# A helical minibinder against a diguanylate cyclase

The starting design was a 68-residue minibinder that laid its second helix across a diguanylate cyclase from an unclassified Cycloclasticus. All structures and outcomes described here were computed, and none was measured in an experiment.

Target sequence, possibly a single domain of the enzyme: MDSSLMQTQTSATSLPNRVEFAEQTEQLLEFSARTQAKAVMLFITFDSLVDDINQRQNNLAIKAISKRLLTNARESDIYAHLDDMNFANLSIATSEQHAPILVEKLKNQLAEPITLEDGLMIRLNAKVGAALFPEHGSDYQSLLDKAMQSLHG

Starting binder sequence: SLEEIIKKIEKAYAETEEVKKEFKKVKKKKMKKGPSDKQLGKILEVQEGIDNTLDILDILKAKVKKLL

Predicted structure:
Amino acid sequence: MDSSLMQTQTSATSLPNRVEFAEQTEQLLEFSARTQAKAVMLFITFDSLVDDINQRQNNLAIKAISKRLLTNARESDIYAHLDDMNFANLSIATSEQHAPILVEKLKNQLAEPITLEDGLMIRLNAKVGAALFPEHGSDYQSLLDKAMQSLHG
Amino acid sequence: SLEEIIKKIEKAYAETEEVKKEFKKVKKKKMKKGPSDKQLGKILEVQEGIDNTLDILDILKAKVKKLL
């Protein structure tokens, strides 16, 4: 963990929550507009490829997914845990190749089995949708809605 | 061989990480000078280019490994 000395609580919630993510998104949109860059929002969701996971295993999966997302994150990327198995990414984009590259990176990384802290290995089917600021929306909610709508490509 | 191709991709990745480390020093220095919005945009373009290159090399390596 970094110098903030994250506790178990912060590891389980080391990512911004929905409220924090909305606030950070509005700040990043202002920055991207000021620098004439675009912004990319990704919505990331998972289906289980194994039969059942209980609530404890579900919480362990959320923690393991969060760690994997952060391990490979660009320094400028913001990742969030919204609820359940739903996550988001927000980033500044200066080229049209940003979103396709990031989506393919995430799909490749998340296709690998995830090892939970108790040693159990599970497989999850990750789905990623994308939305571009300003083309697909001018604020947090419109971008998030559009990213969710684009989950199938 | 495909394994030699993978090793060459890994070398390119390592060299690009060195580029990233050097650019961080330059970026930090430029940010202290209070860059204009135009200068910030150019800094962002270089940073994204470096990060895209690292990610493309990882993606390429994964694709090559699928041919093994």

At one end of that helix, binder D37 formed a salt bridge with target R34, while L40 and L44 covered the target's F31 and T35 between them. In the middle, binder E45 rested on target T94, and binder E48 hydrogen-bonded to target T94 and S95. Farther along, binder D51, N52, D55 and I56 met a patch formed by target R74, I101 and K105, and binder I59 and K63 reached target E104. The binder's first helix added a salt bridge from K24 to target E75.

## K63->N

There was reason to expect that K63->N would make binding much weaker. The lysine had formed a salt bridge with target E104, and with asparagine the binder could not be placed reliably on the target. A short, neutral amide probably offered neither the reach nor the charge to pair with that glutamate. The starting design was retained.

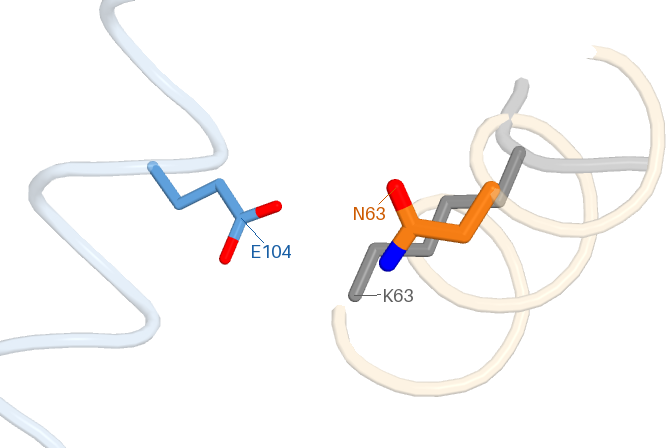
Binder K63->N beside target E104, with the old side chain in gray, the new one in orange and the target in blue. The close-ups each come from a single predicted structure, whose polar contacts are dashed; the text goes by what most predictions agree on, which may be fewer bonds.

## E45->Q

When E45->Q was modeled, it appeared to impair binding. Glutamine lay against target T94 as glutamate had, but binder L40 and L44 both lost contact with target T35, and L40 met target F31 instead. The negative charge may have helped to seat the helix, although E45 had no salt bridge that would explain this. The change was dropped.

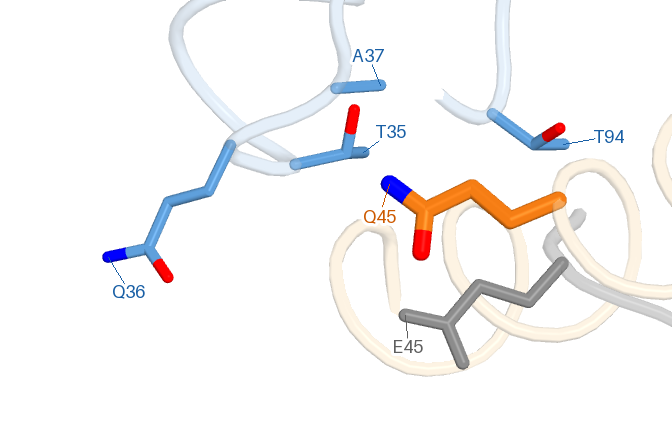
Binder E45->Q with target T35, Q36, A37 and T94.

## E45->Y

Between the best design so far and the E45->Y candidate, the better predicted binder was the former, by a wide margin. Where glutamate had rested on target T94, tyrosine yielded no dependable bound arrangement. Like glutamine, it removed the charge, and its bulky ring may have been a further burden. The starting design remained the reference.

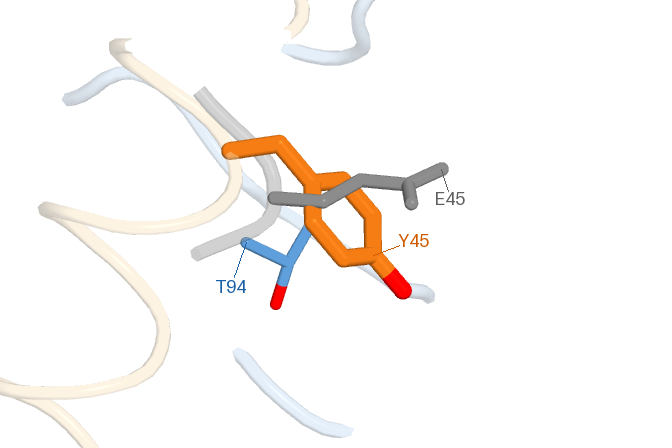
Binder E45->Y next to target T94.

## E48->N

The E48->N change was expected to make binding neither stronger nor weaker. Glutamate had lain against target A93, T94 and H98, hydrogen-bonding to both the side chains and the backbone of T94 and S95. The shorter asparagine bonded instead to target S76 and the backbone of I92.

The binder shifted, its L40 and L44 leaving target T35 while its K27 gained a salt bridge with target E75. The new polar contacts apparently made up for the old ones, but the change was not adopted.

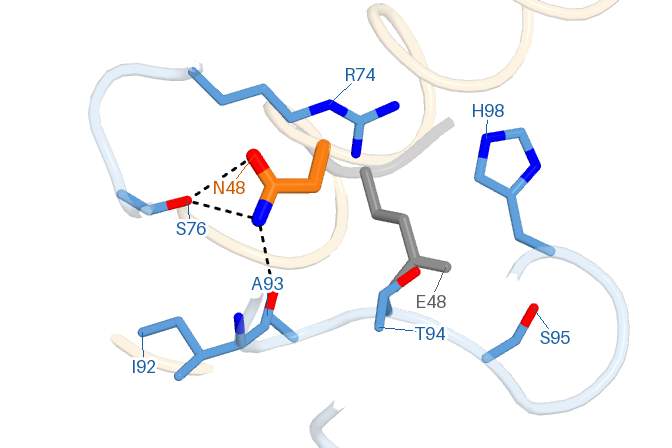
Binder E48->N among target R74, S76, I92, A93, T94, S95 and H98.

## D55->Y

In the model, D55->Y appeared to impair binding severely. The aspartate had formed salt bridges with both R74 and K105 of the target, and the tyrosine candidate had no convincing placement. A small acid is well suited to lie between two positive side chains, and a large neutral ring probably could not stand in for it. The aspartate stayed.

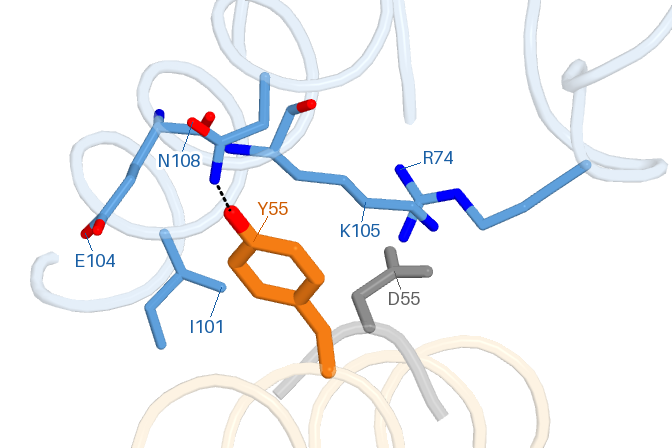
Binder D55->Y with target R74, I101, E104, K105 and N108.

## A62->V

Of the best design so far and the A62->V candidate, the better predicted binder was the candidate. Alanine had made no lasting contact with the target, whereas valine reached target N108. Elsewhere, binder L44 gained contact with target I92. The two extra methyl groups plausibly closed a gap at the edge of the interface, and V62 was carried forward.

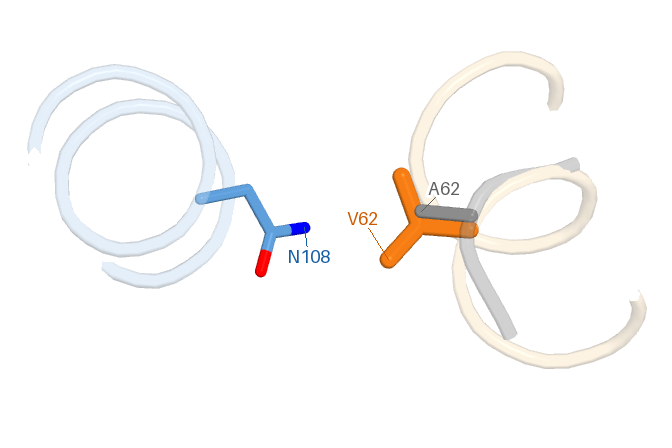
Binder A62->V beside target N108.

## E48->L

There were grounds to expect much weaker binding when E48->L was made in the V62 design. Leucine lay against target I92, A93 and T94 but could not make glutamate's hydrogen bonds to target T94 and S95. Binder N52 moved from target I101 to H98, and binder L40 and L44 lost target T35. Since neutral asparagine had been tolerated, the likely fault was the loss of hydrogen bonding more than the loss of charge. The candidate was set aside.

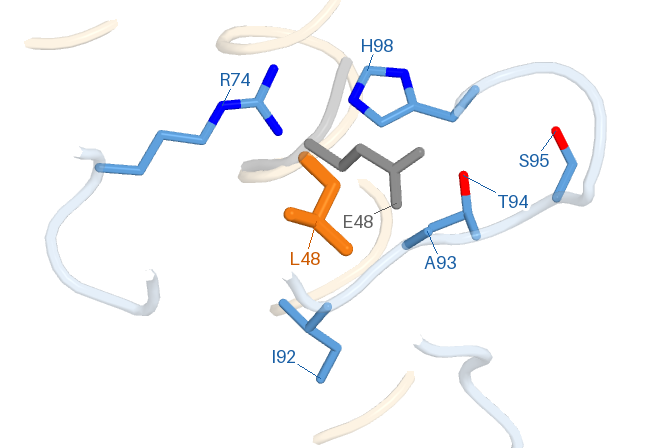
Binder E48->L among target R74, I92, A93, T94, S95 and H98.

## L40->N

As modeled, L40->N appeared to weaken binding. Leucine had rested against target T35, which asparagine only grazed. This part of the target presents a threonine methyl group and the nearby ring of F31, a surface that a smaller, polar side chain probably covered poorly. Leucine was retained.

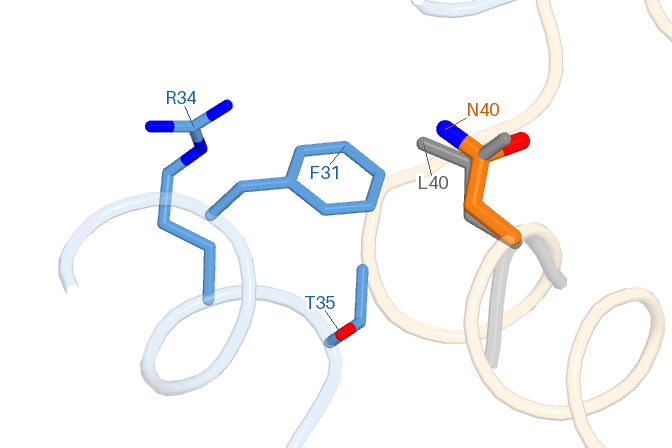
Binder L40->N with target F31, R34 and T35.

## G41->F

Between the best design so far and the G41->F candidate, the prediction favored the candidate. Glycine had scarcely reached target T35, while the phenylalanine ring lay across target Q36, A37 and T94. Binder L44 lost its contacts with target T35 and I92, but covering these loop residues apparently outweighed that loss. The design with F41 and V62 became the best so far.

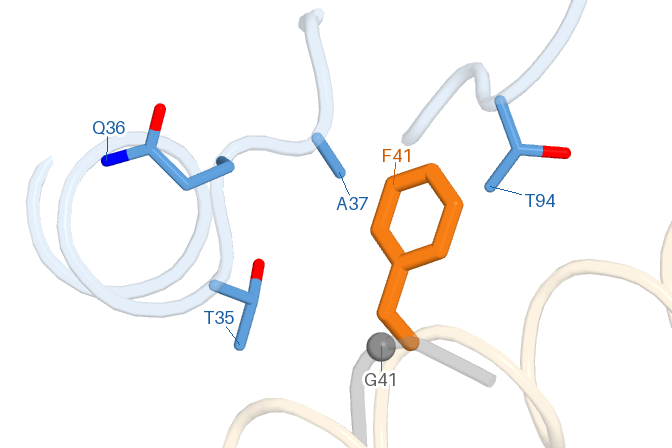
Binder G41->F with target T35, Q36, A37 and T94.

## Q39->K

There was reason to expect that Q39->K would leave binding about as strong as before. Neither glutamine nor lysine kept any consistent contact with the target, so the added charge presumably had no partner. The change was not carried forward.

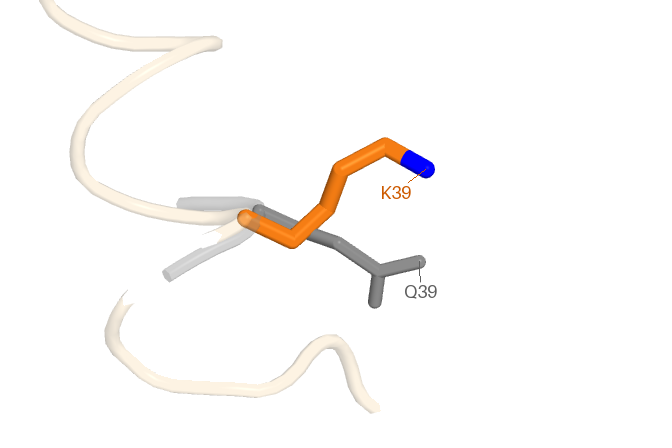
Binder Q39->K, with no target residue near enough to be drawn.

## E48->Q

Modeling E48->Q suggested that binding was essentially unaffected. Glutamine gave up the hydrogen bonds to target S95, kept those to the side chain and backbone of T94, and added others to target H98 and the backbone of I92. Binder D37 and F41 gained contact with target F31, while binder L44 moved from F31 to target I92.

Together with the asparagine and leucine results, this suggested that the position needed a hydrogen-bonding group but could vary its partners. Glutamate was kept.

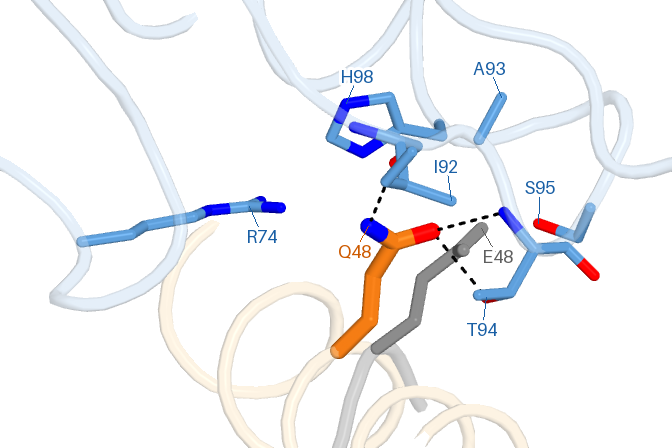
Binder E48->Q among target R74, I92, A93, T94, S95 and H98.

## D58->S

Of the best design so far and the D58->S candidate, neither was predicted to be the better binder. The aspartate had no regular partner on the target, and serine found none. Unlike binder D55, this acid seemed dispensable, though it was left in place.

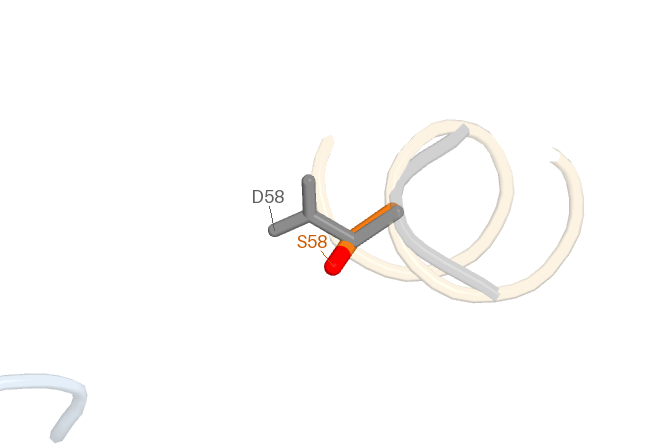
Binder D58->S, with no target residue within drawing range.

## I59->H

The I59->H change was expected to make binding far weaker. Isoleucine had lain against target E104, and histidine formed a hydrogen bond to it instead. The binder shifted: F41 and E45 lost contact with target T94, and binder E48 lost its bond to the T94 backbone. New contacts with target E75 and F31 apparently did not compensate. The local hydrogen bond seemed to come at the cost of the fit several turns away, and isoleucine was retained.

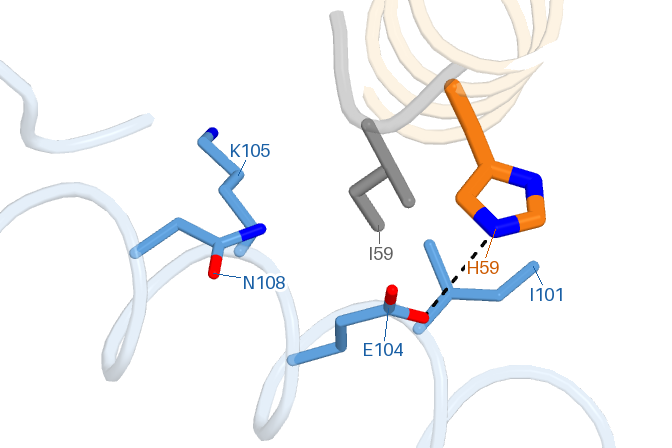
Binder I59->H with target I101, E104, K105 and N108.

## L40->G

When L40->G was modeled, binding appeared to suffer. In the best design so far, the leucine now rested on target F31, and glycine made no lasting contact. As with asparagine, lost nonpolar contact was a likely cause, and glycine may also have loosened the helix. The change was rejected.

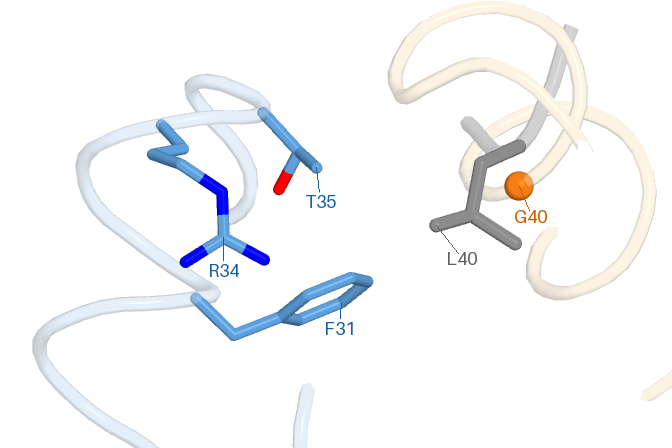
Binder L40->G with target F31, R34 and T35.

## K63->R

Between the best design so far and the K63->R candidate, the prediction favored neither. Arginine preserved the salt bridge with target E104, and binder I59 gained contact with target I101. Set beside the asparagine result, this suggested that a long, positive side chain mattered more than which one it was. Lysine stayed.

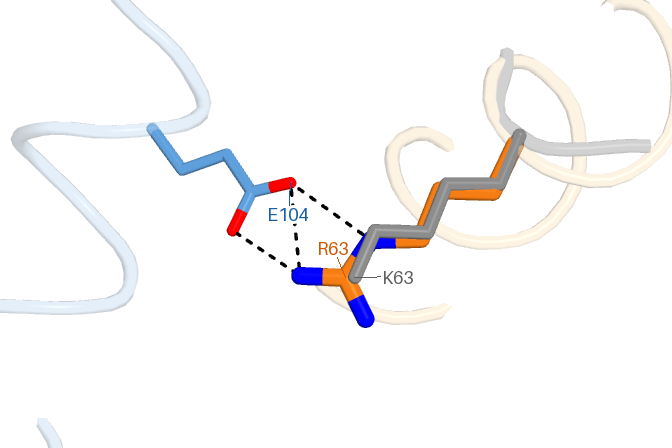
Binder K63->R beside target E104.

## V62->K

There were grounds to expect that V62->K would make binding neither stronger nor weaker. Lysine lay against target N108 as valine had, perhaps through the hydrocarbon part of its side chain. Both residues reached a surface that alanine had not, so reach seemed more important here than charge. Valine was retained.

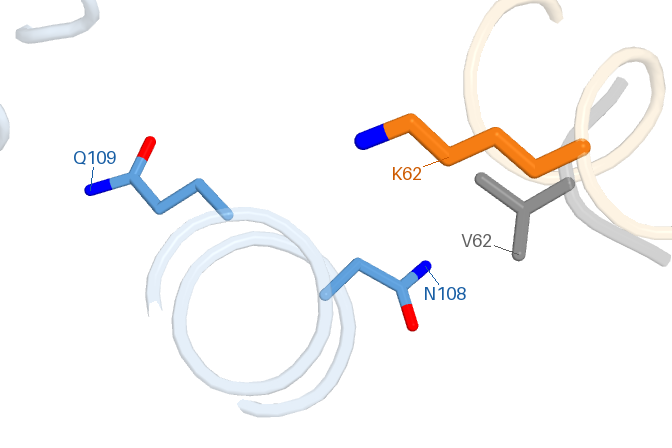
Binder V62->K with target N108 and Q109.

## D58->M

In the model, D58->M appeared to leave binding unaffected. Despite its length, methionine engaged the target no more consistently than aspartate or serine had, which suggested that the position lay outside the working interface. The change was not kept.

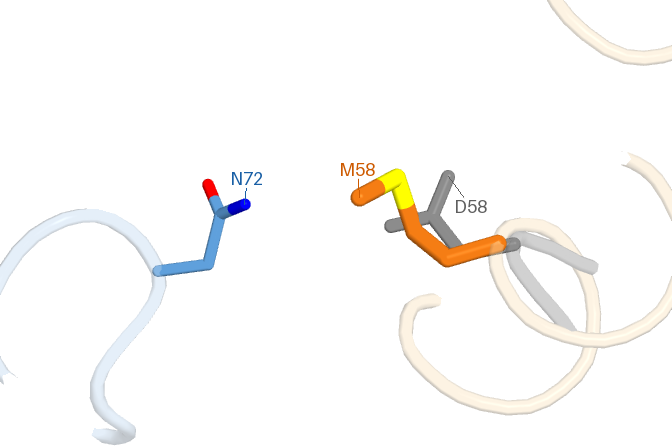
Binder D58->M with target N72.

## D37->S

Of the best design so far and the D37->S candidate, neither emerged as the better predicted binder. Aspartate had lain against target R34 and formed a salt bridge with it, whereas serine hydrogen-bonded to the backbone of the same residue. One polar contact apparently substituted for the other, and the aspartate remained.

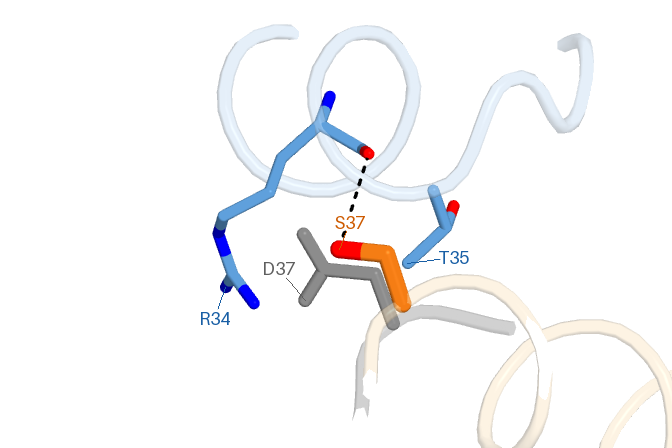
Binder D37->S with target R34 and T35.

## The final design

The best design overall carried G41->F and A62->V. It was predicted to bind far better than the starting design, and its interface was modeled with confidence.

Final binder sequence: SLEEIIKKIEKAYAETEEVKKEFKKVKKKKMKKGPSDKQLFKILEVQEGIDNTLDILDILKVKVKKLL

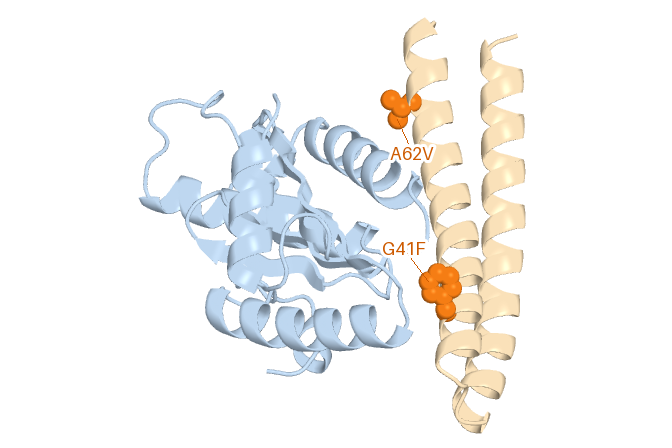
The final complex, with the target in pale blue, the binder in pale orange and the changed side chains, F41 and V62, as orange spheres.

## What this target wanted from a binder

The predictions favored a helix with a polar center and well-placed charges. Binder position 48 needed a side chain able to hydrogen-bond in the region of target I92 to S95, and glutamate, glutamine and asparagine all served. An aspartate at binder 55 suited target R74 and K105, and lysine or arginine at binder 63 suited target E104. At binder 45, glutamate was preferred to both alternatives, for reasons the contacts left unclear.

Around these, the predictions favored close packing by the binder: leucine at 40 near target F31 and T35, phenylalanine at 41 over target Q36, A37 and T94, isoleucine at 59 against target E104, and valine or lysine at 62 to reach target N108. Binder positions 39 and 58 tolerated the changes tried, and 37 accepted serine. The changes to avoid were leucine at 48, tyrosine at 55, glutamine or tyrosine at 45, asparagine at 63, histidine at 59, and a small or polar residue at 40.